The target, a cytoplasmic protein from Enterobacteriaceae or possibly one domain of it: MKIILSSESKKWSWSLRNGGFELARCELYDNFIDARINAEAFRIGARSPVTLDAHDAKKFRYYLRKDKYRLIFSVLKTDTGFKLSVIYPENILLLRDVHFDSFRAAEVFAEQFSNDVFDIADIVNEWEQPLHPLQHSRFYREMFDINDDHPSSL

The starting minibinder, 94 residues long: NDDDEEKIKYWIKLLKYFIKEAKAYLEFLKEANKKGNNKRSLINELELLIHLIDKAIKKKKRYAKKENDEIDSLLEELKKIKKEAEKMKKELEQ

A model of the two together, with the target as the first chain:
Amino acid sequence: MKIILSSESKKWSWSLRNGGFELARCELYDNFIDARINAEAFRIGARSPVTLDAHDAKKFRYYLRKDKYRLIFSVLKTDTGFKLSVIYPENILLLRDVHFDSFRAAEVFAEQFSNDVFDIADIVNEWEQPLHPLQHSRFYREMFDINDDHPSSL
Amino acid sequence: NDDDEEKIKYWIKLLKYFIKEAKAYLEFLKEANKKGNNKRSLINELELLIHLIDKAIKKKKRYAKKENDEIDSLLEELKKIKKEAEKMKKELEQ
């Protein structure tokens, strides 16, 4: 599993891929540093995911206020099942396995997806050459306020 | 005491850890250059390393309000790493 940093039309993006399949992406960063730091923040945020009902506005406000570095999965019940999306960081588009048979199935998928991202996702350039892991722990977040440098769009 | 001695010891430990990681990052980039990694990508990574070092230096007063010899020495180590990164970046831009 890889997070690929690339640029097009003077904007930067990252894309999470497993083999040839894009699972998630985030676009429209003005510069490399913002995209690079946000990709690391996404990978680190996968360490403590939370899965919420899409209609639970109170819990969304709670987690967005209390722990802005956490990945938040939103599960929406539809006519065809349960749809999963990612809300943090802003503009992340989850592109795989949008429907499940139950809330619990979506929750299990979100936990496994987050563990795979946190433990094994390499960050690479457009040529799939490895980039040095920034070792983004709470220490780096406290020292550098990494997410304060990311433009908010939520 | 204006500067809590335990708080200063904590920041010294974190700065030492960051220096170790900054050195590892620079060595990684030197090895990546030897492997023929994309030069524009290497320049971008060097700019990030320099950016992180600059942020750490700017937060000097967060570590201790009064002058502290050990903190000043650690920041000088970071400045040396920054100079090496700038030299490598300049060489790649030629």

The target site combines two largely hydrophobic helical patches, Phe32/Ile33/Arg36/Ile37 and Phe139/Met143/Phe144, with loop residues between Asn125 and Leu134. The binder meets them with two helices and their connecting loop. All structures here are computed, and each binding outcome comes from assessing a predicted interface rather than from measurement.

What is the expected effect of Asn37Gln/Leu48Trp on binding?

Prediction: Much weaker binding. Binder Asn37 rests against target Gln129, while Leu48, on the second helix, nestles among target Ile33, Arg36 and Ile37. This design has no reliable placement on the target. Tryptophan may be too bulky for that patch, though either substitution could be responsible.

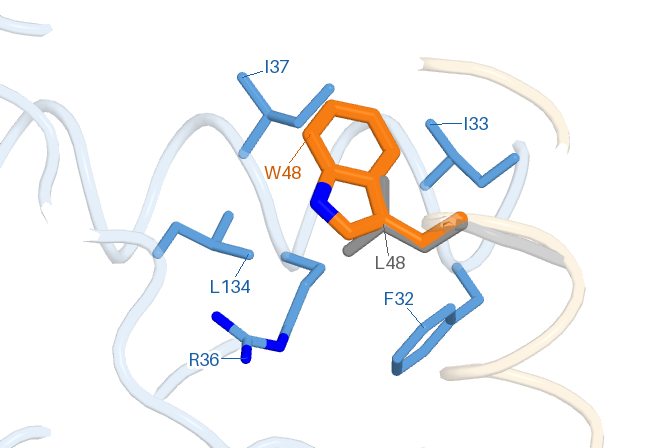
Leu48Trp overlaid on the earlier pose, with the old side chain gray, the new one orange and target residues, including Ile33, Arg36 and Ile37, blue. Dashes in these pictures mark polar contacts in a single prediction; the text counts only contacts that most of the models share.

Does Glu45Arg/Ala56Pro compromise binding?

Prediction: Yes, severely. Binder Glu45 forms a salt bridge with target Arg36, and binder Ala56 only grazes target Phe144. The new complex is uncertain, but arginine would bring like charges together, and proline could disrupt the second helix.

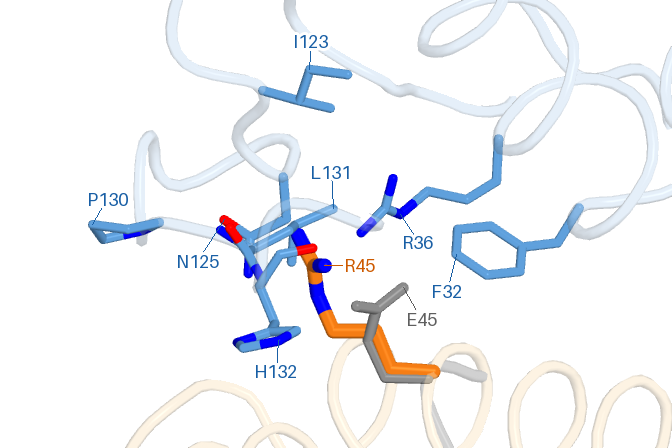
Glu45Arg overlaid on the earlier pose, near target Arg36 and Leu131.

Does Asn38Ser/Asn44Ile do anything to binding at all?

Prediction: Yes, it weakens it greatly. In the binder's loop, Asn38 lies against target Trp127 and makes a backbone hydrogen bond to Gln129; binder Asn44 contacts target Phe32. No dependable arrangement emerges afterward. Serine may alter the loop's shape, or branched isoleucine may fit poorly against the ring.

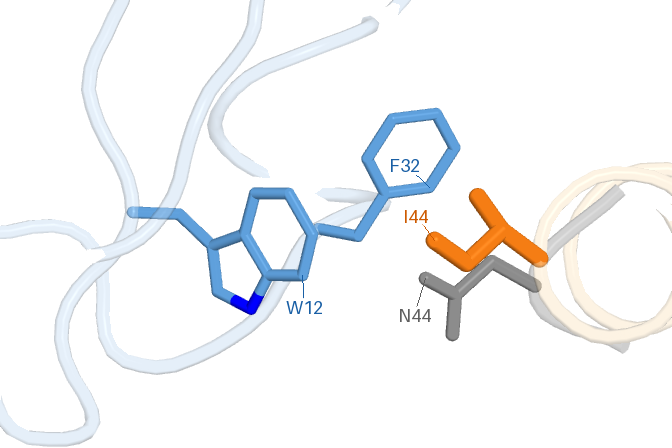
Asn44Ile with target Trp12 and Phe32.

Does Tyr17Phe/Gly36Asn sacrifice predicted binding strength?

Prediction: Yes, a great deal. Binder Tyr17, on the first helix, has no consistent target contact, and Gly36 merely brushes target Gln129. These contacts do not explain the loss, and the new ones are uncertain. Perhaps the loop needs glycine's backbone freedom.

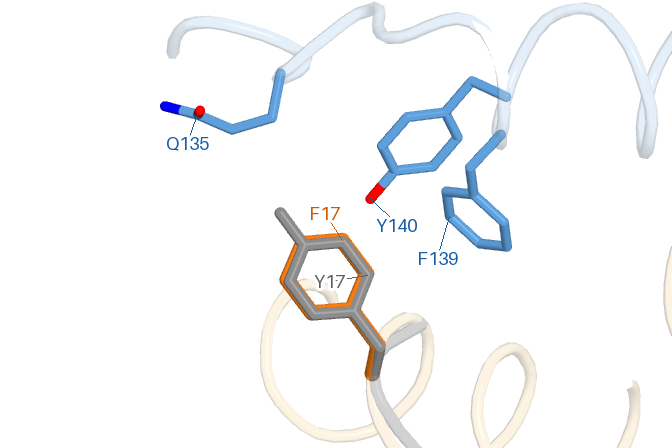
Tyr17Phe overlaid on the earlier pose, near target Gln135, Phe139 and Tyr140.

Is binding worse or better with Leu52Lys/Lys55Arg?

Prediction: Far worse. On the binder's second helix, Leu52 lightly touches target Leu134 and Phe144, and Lys55 leans on that same phenylalanine. The design finds no convincing fit, possibly because lysine at 52 brings a charge into hydrophobic surroundings.

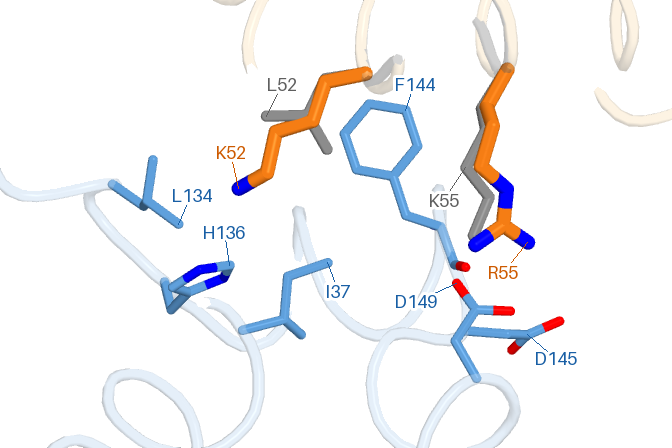
Leu52Lys/Lys55Arg overlaid on the earlier pose, near target Ile37, Leu134 and Phe144.

Might the Phe28Leu/Glu47Asp design bind more poorly?

Prediction: Yes, much poorer binding is expected. Binder Phe28, on the first helix, spans target Pro130, Leu131 and His132, whereas binder Glu47 hardly reaches target Ile33. The resulting geometry is unclear, but leucine may cover the target loop less well than a flat ring.

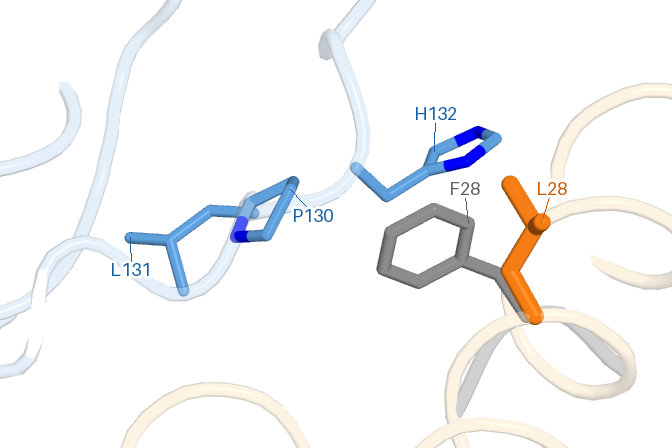
Phe28Leu overlaid on the earlier pose, near target Pro130, Leu131 and His132.

What should we expect from Tyr25His/Leu48Arg?

Prediction: Greatly diminished binding. Binder Tyr25, on the first helix, contacts target His132 and Leu134, and binder Leu48 occupies the patch around target Ile33. Their replacements cannot be placed reliably. Arginine would plausibly suffer from lying between isoleucines and beside the target's positive Arg36.

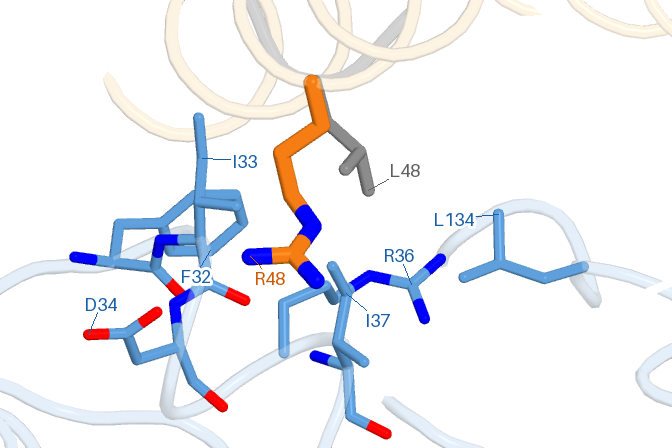
Leu48Arg overlaid on the earlier pose, near target Ile33, Arg36 and Ile37.

Would you say Phe28Ala/Lys55Glu compromises binding?

Prediction: Yes, badly. Alanine removes the binder ring that covers target Pro130 through His132, and glutamate reverses the charge beside target Phe144. Lost packing is a reasonable guess, but no trustworthy complex emerges, and the two effects cannot be separated.

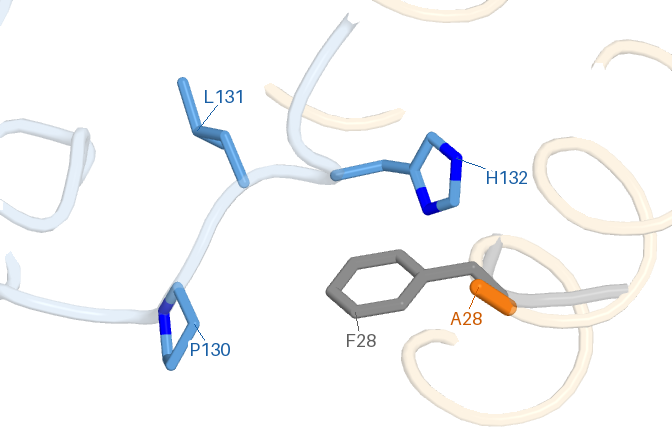
Phe28Ala overlaid on the earlier pose, near target Pro130, Leu131 and His132.

Does Phe18Leu/Glu21Asp make any difference to binding?

Prediction: Yes, it strengthens it. On the binder's first helix, Phe18 contacts target Phe139, whereas leucine reaches both Phe139 and Tyr140. Binder Glu21 only skims target His132 and Gln135; the shorter aspartate hydrogen-bonds to target Ser137 and also meets Tyr140. Together, the smaller side chains may seat this helix better, although binder Lys59 loses its packing against target Met143. This replaces the start as the best design so far.

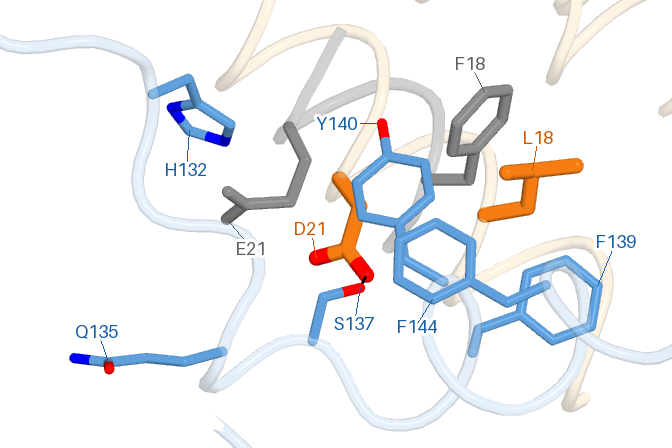
Phe18Leu/Glu21Asp with target Ser137, Phe139 and Tyr140.

Does adding Tyr10Arg/Glu47Ile cost predicted binding strength?

Prediction: Yes, heavily. Binder Tyr10 and Glu47 make only glancing contacts, with target Glu142 and Ile33 respectively. Arginine near an acid and isoleucine near a hydrophobic residue sound suitable, yet the design settles into no clear position. The contacts leave this unexplained.

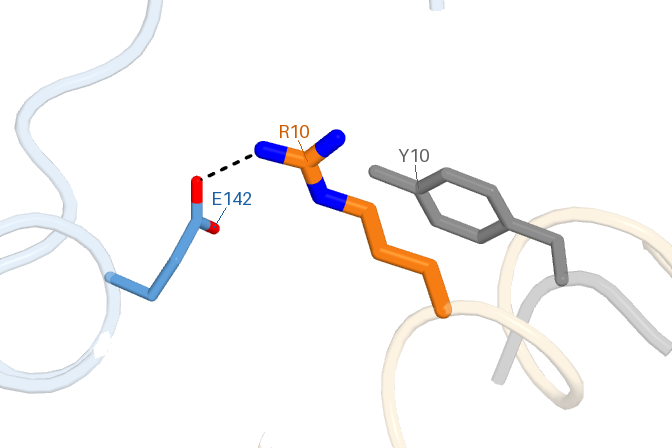
Tyr10Arg with target Glu142.

Is binding worse or better with Tyr25His/Asn37Tyr?

Prediction: Better. Binder His25 keeps tyrosine's contact with target His132 but gives up Leu134. Binder Tyr37 retains asparagine's contact with target Gln129, and adds packing against Pro130 and a hydrogen bond to its backbone, while binder Phe28 lets go of that proline. The new loop contacts may drive the gain, though neither substitution is tested alone. Histidine's acceptance here also points to Leu48Arg as the likelier problem in the earlier pairing. Both substitutions join the best design so far.

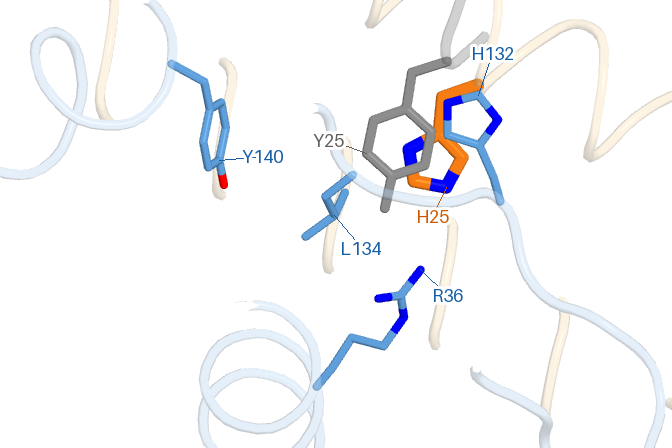
Tyr25His with target Arg36, His132, Leu134 and Tyr140.

Might the Asn38Gly/Leu52Ala design bind more poorly?

Prediction: Yes, far more poorly. Binder Asn38 engages target Trp127 and Gln129, while binder Leu52 sits at the edge of target Ile37, Leu134 and Tyr140. The new contacts are uncertain; glycine may loosen the loop, and alanine may leave a hydrophobic gap.

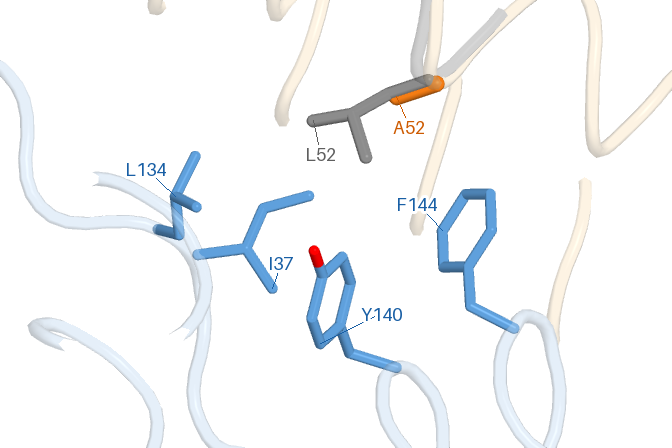
Leu52Ala overlaid on the earlier pose, near target Ile37, Leu134 and Tyr140.

In brief, what is the expected effect of Tyr10Phe/Lys59Asn?

Prediction: Sharply diminished binding. In the best design so far, binder Tyr10 hydrogen-bonds to target Glu142, and binder Lys59 grazes target Met143 and Ile146. Phenylalanine lacks the hydroxyl for such a bond, which may contribute, though there is no reliable complex to inspect.

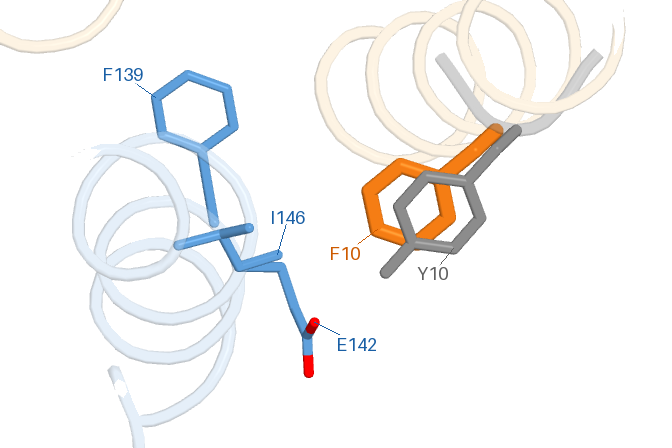
Tyr10Phe with target Phe139, Glu142 and Ile146.

Is binding compromised by Leu14Ile/Leu48Phe?

Prediction: Yes, severely. Binder Leu14 rests on target Phe139, and binder Leu48 still sits among target Ile33, Arg36 and Ile37. No clear binding mode survives. Isoleucine's branching may suit the first helix less well, and phenylalanine, like tryptophan and arginine, may be too large at 48.

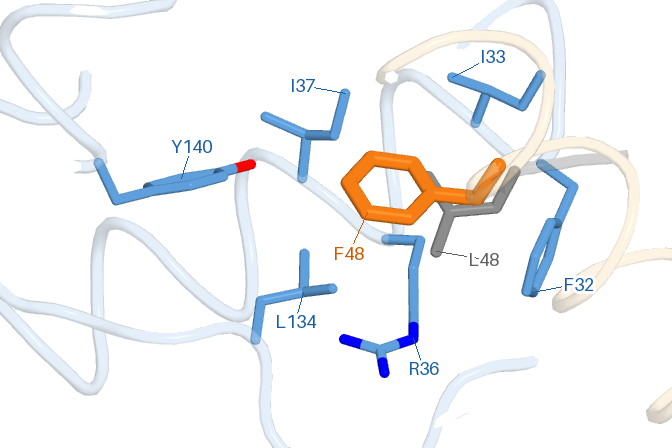
Leu48Phe overlaid on the earlier pose, near target Ile33, Arg36 and Ile37.

Does Trp11Glu/Lys59Arg change binding at all?

Prediction: Not really; it stays about the same. Binder Trp11 by now has no stable target contact, and glutamate just brushes target Met143. Where binder Lys59 only grazes the target, arginine packs against Met143 and hydrogen-bonds to the backbone of Glu142. Binder Tyr17 and Glu45 gain contacts with target His136 and Phe32 respectively, but binder Leu14 loses target Phe139. Gains and losses may cancel, and the substitutions are not kept.

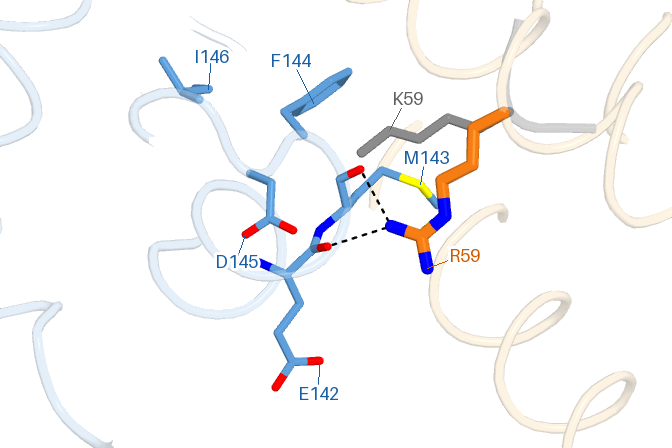
Lys59Arg with target Glu142, Met143 and Ile146.

The best design overall carries Phe18Leu/Glu21Asp/Tyr25His/Asn37Tyr, has a confidently modelled interface and is predicted to bind far better than the start: NDDDEEKIKYWIKLLKYLIKDAKAHLEFLKEANKKGYNKRSLINELELLIHLIDKAIKKKKRYAKKENDEIDSLLEELKKIKKEAEKMKKELEQ

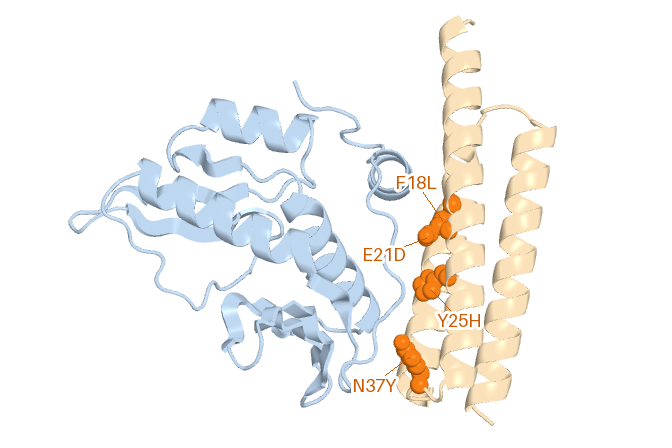
The final complex, with the target pale blue, the binder pale orange and side chains that differ from the start as orange spheres.

What, then, does this target want from a binder? Around target Ile33, Arg36 and Ile37, the predictions favor a medium-sized aliphatic residue, binder Leu48, beside an acid, Glu45, that pairs with the arginine. Binder Asn44 and His51 flank them. Along the target loop from Asn125 to His132, they favor rings at binder His25, Phe28 and Tyr37, with hydrogen bonds from Tyr37, Asn38 and Ser41.

At the other end, binder Tyr10 hydrogen-bonds to target Glu142, Leu14 covers target Phe139, and Arg62 forms a salt bridge with target Asp148. The smaller binder pair Leu18 and Asp21 is also favored, although its contacts are not prominent in the final model.

Because every substitution comes paired with another, the cautions are inferences. The predictions argue against bulk at binder position 48, positive charge facing target Arg36, loss of the ring at 28 or the tyrosine at 10, a charged or tiny residue at 52, and replacement of Asn38 in the binder's loop.